The surface covered by this binder is a largely helical patch near the N-terminus of a DUF739 family protein from Erysipelotrichaceae, where nonpolar side chains lie among charged ones beside a short polar loop. The binder is a nanobody (VHH). Every structure and binding outcome described here is computed, and none is measured.

Target sequence: MTDTLKFKALIVEKQSSQLKLAKMLGMSLQTLSLKIHNKREFKVGEIAKIQEIYGISNERRDEIFFAKNVQK

Starting nanobody: QVQLQESGGGLVQAGGSLRLSCAASGNTFGIDFMGWYRQAPGKEREFVAGIDSRGTEYADSVKGRFTISRDNAKNTVYLQMNSLKPEDTAVYYCAAQADDEEYPYWGQGTQVTVSS

The two are predicted to dock like this:
Amino acid sequence: MTDTLKFKALIVEKQSSQLKLAKMLGMSLQTLSLKIHNKREFKVGEIAKIQEIYGISNERRDEIFFAKNVQK
Amino acid sequence: QVQLQESGGGLVQAGGSLRLSCAASGNTFGIDFMGWYRQAPGKEREFVAGIDSRGTEYADSVKGRFTISRDNAKNTVYLQMNSLKPEDTAVYYCAAQADDEEYPYWGQGTQVTVSS
């Protein structure tokens, strides 16, 4: 489950956008928006690609893409 | 085209408070996310606080001390900074992201200096 606001904040931090990221992932902006807002799940390969693109640690990847509502 | 103007920075003693403002002007249609970032000398720009229509988010280092808020009628976002520490010293930048833009908008920054 994706933490939507943490993801938006990361994209801005990396001087990027949902539009630019969608192009890099080979998906439409609409599709990316659905995934960011938890209307569709990110595939494992997509998460790995985003981590590579933005150079984020495994810990930050987990905080963003594996937010654990059950543990709260 | 969007212009962001920060204000409210300055020099303050540790334990003190400051309130930053960021006013957005121009074609603000489509802006969803707004946030505050900071950059200390020799360090990368880091996230501080963000807000969109769904809620707020904070960096762990500022949780409980800083509060972000937004006045949609004025297209202005605020950062209330309490219990300031010397490690909060940085240039604070406002950022805004429109969904259909390739790059975010940034302000020019406002200096916050916290003396011990």
């Amino acid at each position: 489950m994706t933490d939507t606001l943490k993801f938006k904040a990361l994209i801005v931090e990396k001087q990027s956008s949902q539009l630019k990221l969608a192009k890099m992932l080979g998906m439409s902006l609409q599709t990316l928006s659905l995934k960011i807002h938890n209307k569709r799940e990110f595939k494992v390969g997509e998460i790995a690609k985003i981590q590579e693109i933005y150079g984020i640690s495994n810990e930050r990847r987990d905080e963003i893409f594996f937010a654990k509502n059950v543990q709260k | 085209q969007v212009q962001l103007q920060e204000s409210g920075g300055g020099l303050v003693q540790a334990g003190g408070s400051l309130r930053l403002s960021c006013a957005a002007s121009g074609n603000t249609f489509g802006i969803d996310f707004m946030g505050w970032y900071r950059q200390a000398p020799g360090k990368e720009r880091e996230f501080v606080a963000g807000i969109d229509s769904r809620g707020t988010e904070y960096a762990d280092s500022v949780k409980g001390r800083f509060t972000i808020s937004r006045d949609n009628a004025k297209n202005t976002v605020y950062l209330q900074m309490n219990s300031l520490k010397p490690e909060d010293t940085a240039v604070y930048y406002c950022a805004a992201q429109a969904d259909d833009e390739e790059y975010p908008y940034w302000g020019q920054g406002t200096q916050v200096t916290v003396s011990s």

Residues are numbered sequentially along each chain, not by an antibody scheme. Each trial alters the baseline, meaning the best design so far.

What happens when Glu57, in the binder's CDR2, changes to Met?

Predicted binding is weaker. Glu57 rests against the target's Leu5 and Lys6, with its negative charge near that of the target's Asp3. Met keeps both contacts and removes the like-charge pairing, so the contacts do not explain the loss. The change is dropped.

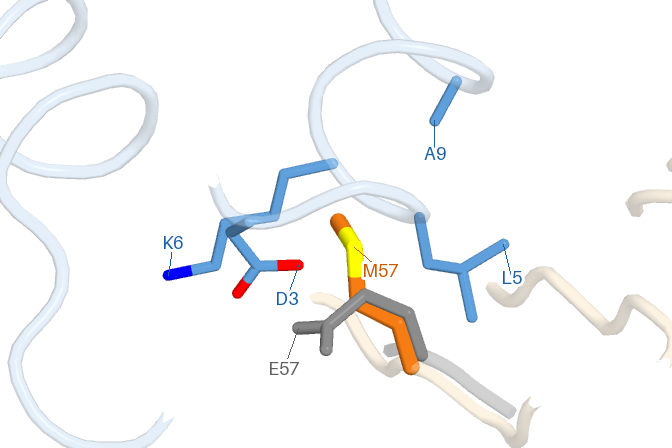
Glu57 to Met, with the old side chain in gray, the new one in orange, and target residues Asp3, Leu5, Lys6 and Ala9 in blue. Dashes in these pictures mark polar contacts in a single prediction; some don't hold up in repeat predictions, and the text doesn't count them.

How does Glu57 to Gln fare?

Predicted binding is about the same. The neutral amide still lies against the target's Leu5 and Lys6 and forms a hydrogen bond to its Asp3. Elsewhere, the binder's Trp106 gains a hydrogen bond to the target's Gln15. These additions bring no clear benefit, and the baseline keeps Glu57.

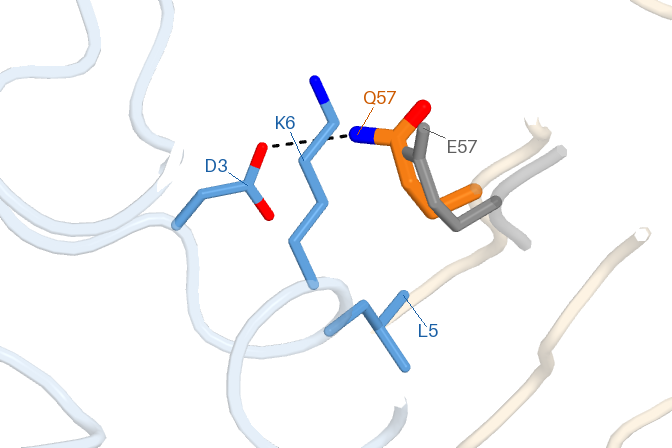
Glu57 to Gln, beside the target's Asp3, Leu5 and Lys6.

What does Gln97 to Leu do in the binder's CDR3?

The calculation disfavors it. Gln97 touches the target's Val12 and Ser17, whereas Leu meets Lys8, Ile11 and Val12 on the target helix and gives up Ser17. Losing that loop contact, or fitting a branched side chain here, may cost more than the added nonpolar contact returns. Leu is not kept.

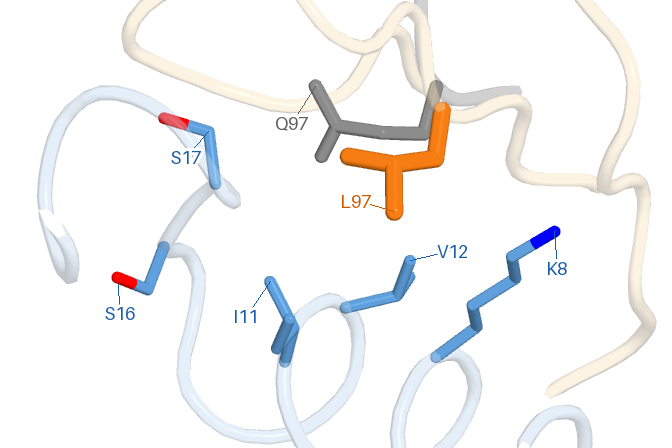
Gln97 to Leu, with the target's Lys8, Ile11, Val12 and Ser17.

What comes of pairing Phe33 to Met in CDR1 with Gly55 to Tyr in CDR2?

The variant is predicted to bind far worse, and it cannot be placed reliably on the target. In the baseline, the Phe33 ring lies across the target's Leu5, Lys8, Ala9 and Val12, while Gly55 only grazes that same Leu5. Either losing the ring or adding bulk at the glycine could be responsible. Both changes are discarded.

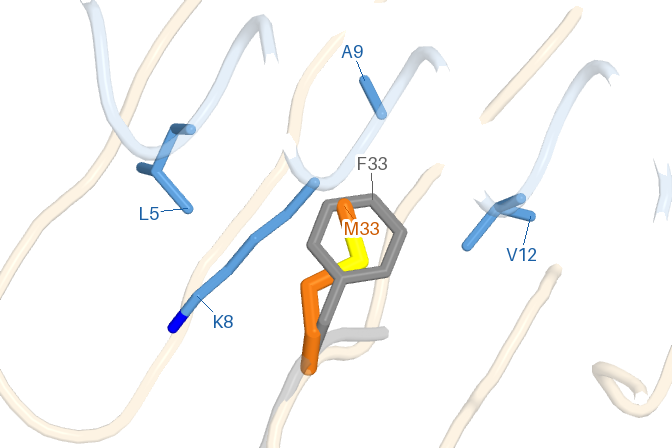
Phe33 to Met, with the target's Leu5, Lys8, Ala9 and Val12.

What if Asp99, in CDR3, changes to Leu?

This is predicted to strengthen binding, and Leu99 enters the baseline. Both side chains only brush the target's Gln18, Leu19 and Leu29. New hydrogen bonds appear elsewhere, from the binder's Asp32, Tyr103 and Trp106 to the target's Gln18, Lys20 and Gln15, respectively. The benefit may be indirect, with a nonpolar residue near two target leucines helping CDR3 settle.

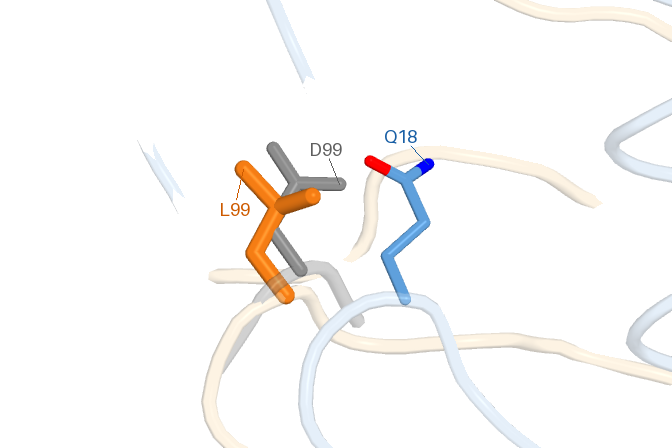
Asp99 to Leu, near the target's Gln18.

How does the new baseline respond to Phe33 to Leu?

The predicted effect is strongly negative, with no dependable model of the complex. Leu is nonpolar too, but it lacks the broad, flat ring that spans the target's Leu5, Lys8, Ala9 and Val12. Since this change comes alone, it suggests that size and shape matter here as well as hydrophobicity. Phe33 stays.

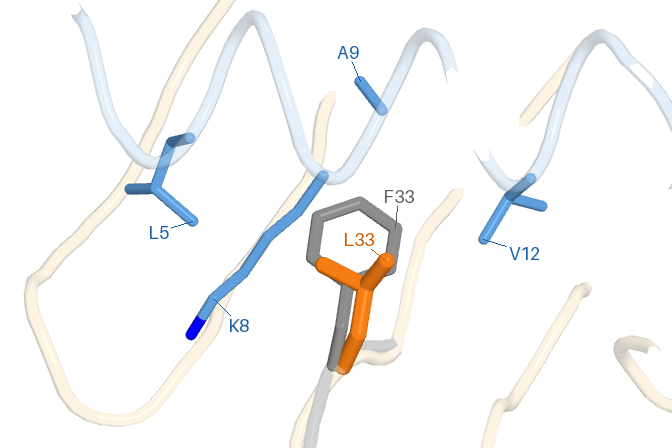
Phe33 to Leu, with the variant overlaid on the earlier design's pose beside the target's Leu5, Lys8, Ala9 and Val12.

What is the effect of Leu99 to Gly?

The design is predicted to bind worse. Gly makes no lasting contact with the target. The binder's Asp32 loses its hydrogen bond to target Gln18, Phe33 leaves target Lys8, and Gln97 leaves target Ser17. Hydrogen bonds form to the target backbone at Ser16 and Gln18, but the binder's Asp60 also nears the like-charged target Glu63. Glycine may leave CDR3 too flexible, and Leu99 is retained.

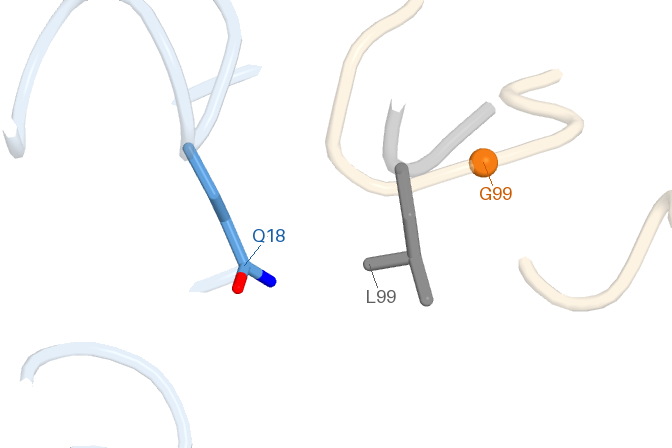
Leu99 to Gly, near the target's Gln18.

What follows from changing Pro104 to Glu in CDR3?

Predicted binding is much weaker, and the calculation finds no trustworthy bound arrangement. Pro104 fits against the target's Val12, Gln15 and Ser16. Glu removes a ring that restrains the backbone and would put a charge beside the nonpolar valine, either of which could upset the fit. The baseline keeps Pro104.

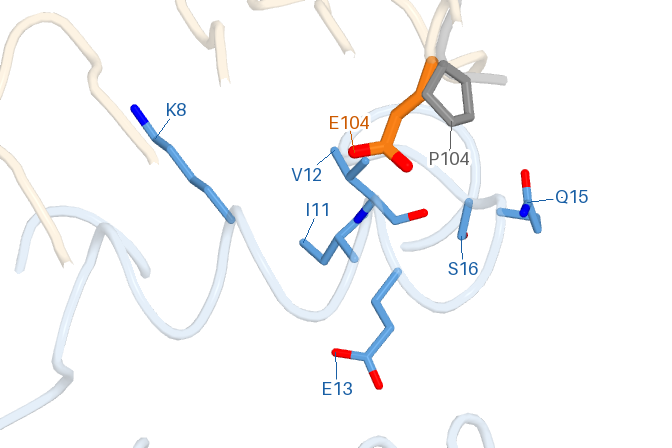
Pro104 to Glu, with the variant overlaid on the earlier design's pose near the target's Val12, Glu13, Gln15 and Ser16.

How does Gln97 to Met turn out?

It is favored by the calculation and joins the baseline. Met keeps the contacts with the target's Val12 and Ser17 and adds its Lys8, Ile11 and Gln18. The long, unbranched, largely nonpolar side chain seems able to cover the helix and still reach the adjoining loop, a combination that neither Gln nor Leu manages as fully.

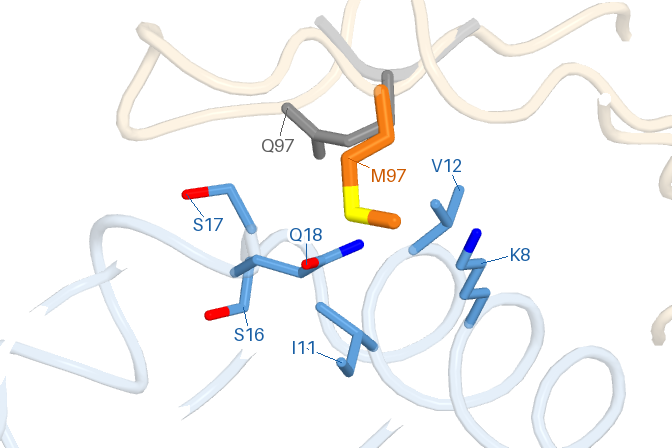
Gln97 to Met, among the target's Lys8, Ile11, Val12, Ser17 and Gln18.

What happens with Asp52 to Leu in CDR2 together with Leu99 to Arg?

The pair is predicted to weaken binding greatly, and the binder shifts on the target. Leu52 touches the target's Thr4 and Leu5 but cannot reproduce the salt bridge from Asp52 to target Lys8. Arg99 reaches the target's His37 and makes a backbone hydrogen bond to its Gln18. Among other rearrangements, the binder's Asp32 loses that Gln18 as a partner, and Phe33 leaves target Leu5. The missing salt bridge is a plausible cause, though the trial cannot separate the changes. Neither is kept.

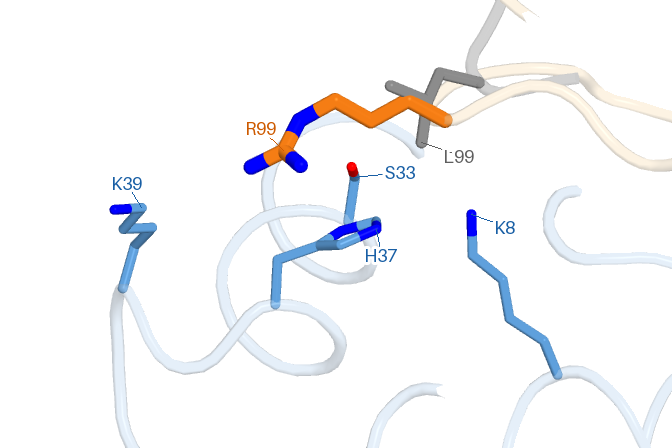
Leu99 to Arg, with the old binder overlaid on the new pose beside the target's Lys8, Ser33, His37 and Lys39.

What does reversing a CDR3 charge, Glu101 to Lys, do?

The predicted effect is neutral. Both residues form a hydrogen bond to the target's Ser17 through their own backbone, which probably explains why the side chain matters little. Elsewhere, the binder's Arg54 loses both a hydrogen bond to target His37 and a like-charge approach to target Lys8. Glu101 remains.

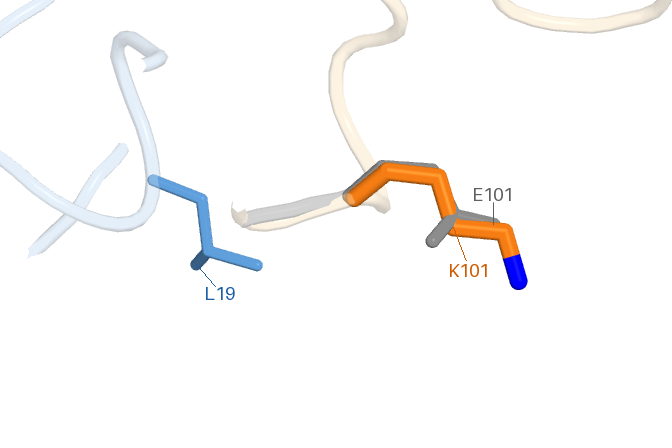
Glu101 to Lys, near the target's Leu19.

How do Glu57 to Ile and, in CDR3, Asp100 to Tyr fare together?

The design is predicted to bind better, and both changes are carried forward. Ile57 holds the contacts with the target's Leu5 and Lys6 without placing a negative charge by its Asp3. Where Asp100 hardly reaches target Leu19, Tyr100 rests on target Leu29. Either change may contribute, although the Met and Gln trials indicate that removing the charge at position 57 is not enough by itself.

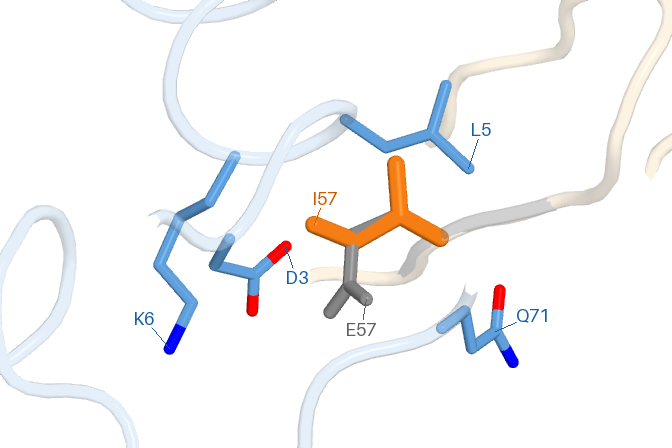
Glu57 to Ile, with the target's Asp3, Leu5, Lys6 and Gln71.

What if Gly55 to Tyr is combined with Pro104 to Asn?

The calculation strongly disfavors the combination. Tyr55 touches the target's Leu5 and Lys72 and forms a hydrogen bond to the latter's backbone. Asn104 exchanges proline's fit against target Val12, Gln15 and Ser16 for a hydrogen bond to the Ser16 backbone. The binder's Phe33, Arg54 and Tyr103 lose their contacts with target Leu5, His37 and Lys20, respectively. The new bonds apparently do not repay the lost packing, but neither change can be singled out. Both are dropped.

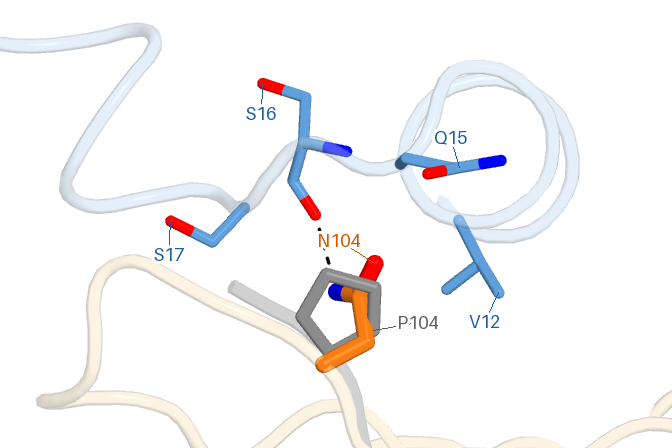
Pro104 to Asn, beside the target's Val12, Gln15, Ser16 and Ser17.

What does Met97 to Gln, a return to the starting residue, do in this baseline?

Predicted binding is weaker. Gln touches only the target's Ser17, giving up its Lys8, Ile11, Val12 and Gln18, and the binder's Trp106 loses its hold on target Gln15. This supports the idea that methionine's wider reach matters even after nearby changes. Met97 stays.

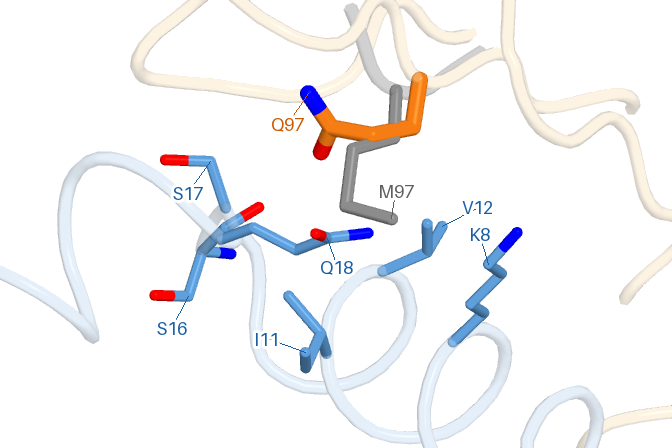
Met97 to Gln, among the target's Lys8, Ile11, Val12, Ser17 and Gln18.

How does Pro104 to Ser compare with the baseline?

Its predicted effect is negative. Ser still touches the target's Val12 and forms a backbone-to-backbone hydrogen bond with its Ser16, but no longer meets its Gln15. The binder's Asp32, Glu102 and Tyr103 also lose interactions with target Gln18, Ser17 and Lys20, respectively. Proline may hold its neighbors in position, and it is retained.

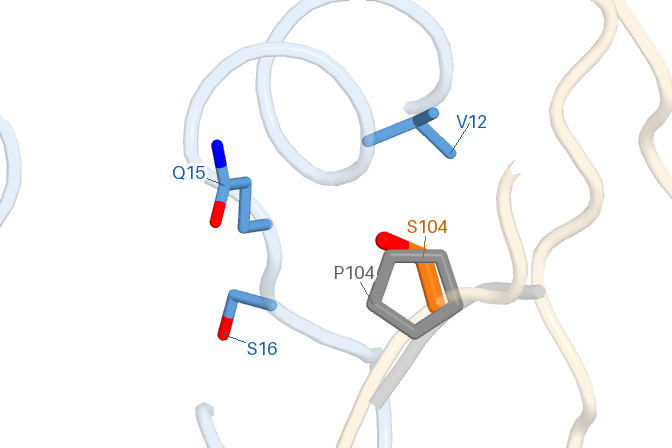
Pro104 to Ser, with the target's Val12, Gln15 and Ser16.

What happens when Asp32, in CDR1, changes to Gly?

The change is predicted to weaken binding. Asp32 forms a salt bridge with the target's Lys8 and a hydrogen bond with its Gln18, while Gly has no stable contact. Gains between binder Leu99 and target Leu29, and between binder Tyr103 and target Lys20, seem too small to replace the carboxylate. The baseline keeps Asp32.

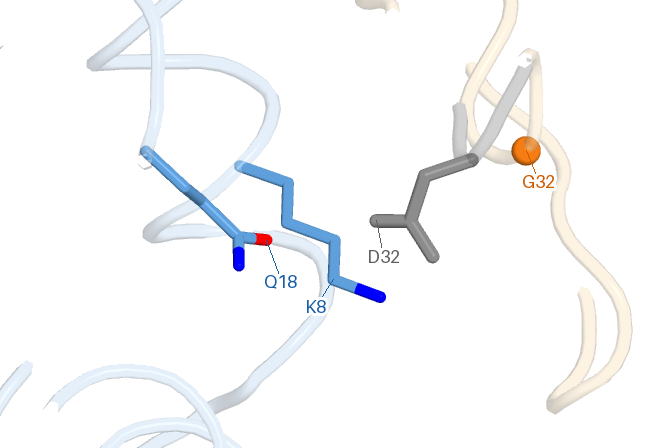
Asp32 to Gly, beside the target's Lys8 and Gln18.

What about Ala95 to Leu, at the base of CDR3?

This variant is predicted to bind far worse. Ala95 only skims the target's Val12, and Leu makes fuller contact with it, but the binder's Trp106 stops resting against target Gln15. That seems little for so large a loss. Crowding is a possible reason, since several binder side chains already surround this valine. Ala95 remains.

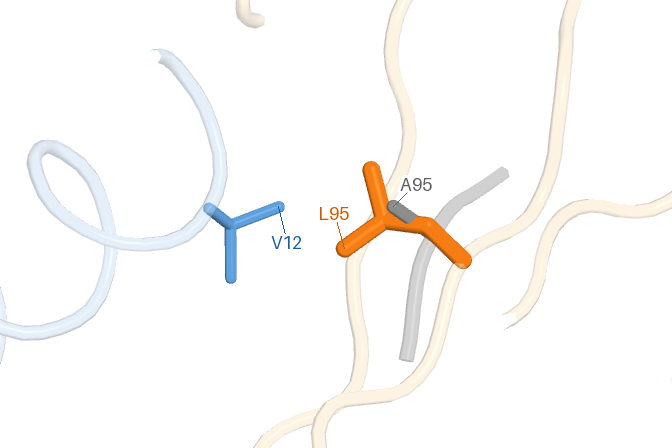
Ala95 to Leu, next to the target's Val12.

What comes of shortening Ile57 to Val?

Predicted binding is essentially unchanged. Val meets the target's Leu5 and Lys6 just as Ile does, suggesting that either beta-branched side chain fills this spot adequately. The baseline keeps Ile57.

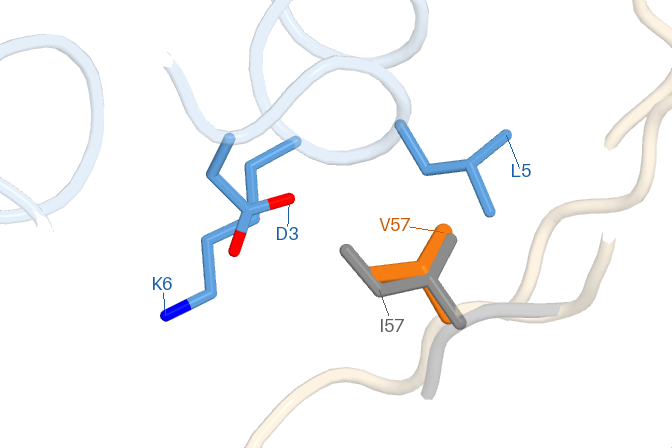
Ile57 to Val, with the target's Asp3, Leu5 and Lys6.

Which design is best overall?

It carries Glu57 to Ile, Gln97 to Met, Asp99 to Leu and Asp100 to Tyr. It is predicted to bind far better than the starting nanobody, and its interface is modelled with confidence.

Final nanobody: QVQLQESGGGLVQAGGSLRLSCAASGNTFGIDFMGWYRQAPGKEREFVAGIDSRGTIYADSVKGRFTISRDNAKNTVYLQMNSLKPEDTAVYYCAAMALYEEYPYWGQGTQVTVSS

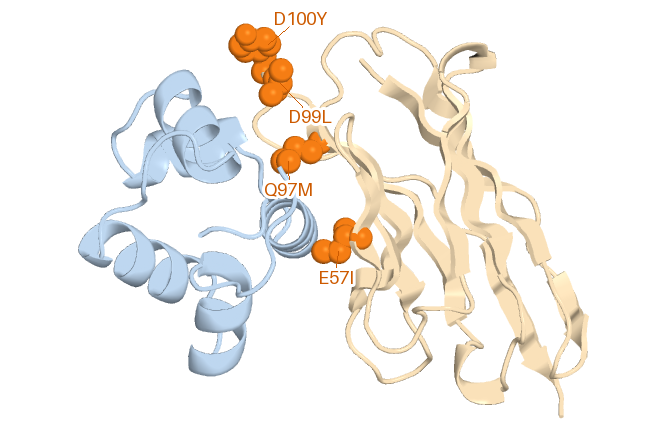
The whole final complex, with the target in pale blue, the binder in pale orange and the side chains that differ from the start as orange spheres.

What does this target want from a binder?

The predictions favor close-fitting nonpolar cover for the target helix from Leu5 to Val12 and the loop beyond it. On the binder, that means an aromatic Phe33, a long, unbranched Met97 and a rigid Pro104, accompanied by the untested framework residues Tyr37, Phe47 and Trp106. They also favor acidic partners for the target's Lys8: Asp32 and probably Asp52, which is changed only in a pair.

Toward the edge of the interface, the calculation prefers Leu to Asp or Gly at binder position 99, and favors Ile57 together with Tyr100. Val serves about equally at 57, as does Lys at 101, where the backbone makes the contact.

The predictions argue against shrinking Phe33, replacing Pro104, removing the Asp32 side chain or putting a bulky residue at Ala95. Tyr55 is suspect, though it is never tried alone. Extra contacts by themselves do not ensure stronger predicted binding, particularly when they disturb the fit around the target's Val12.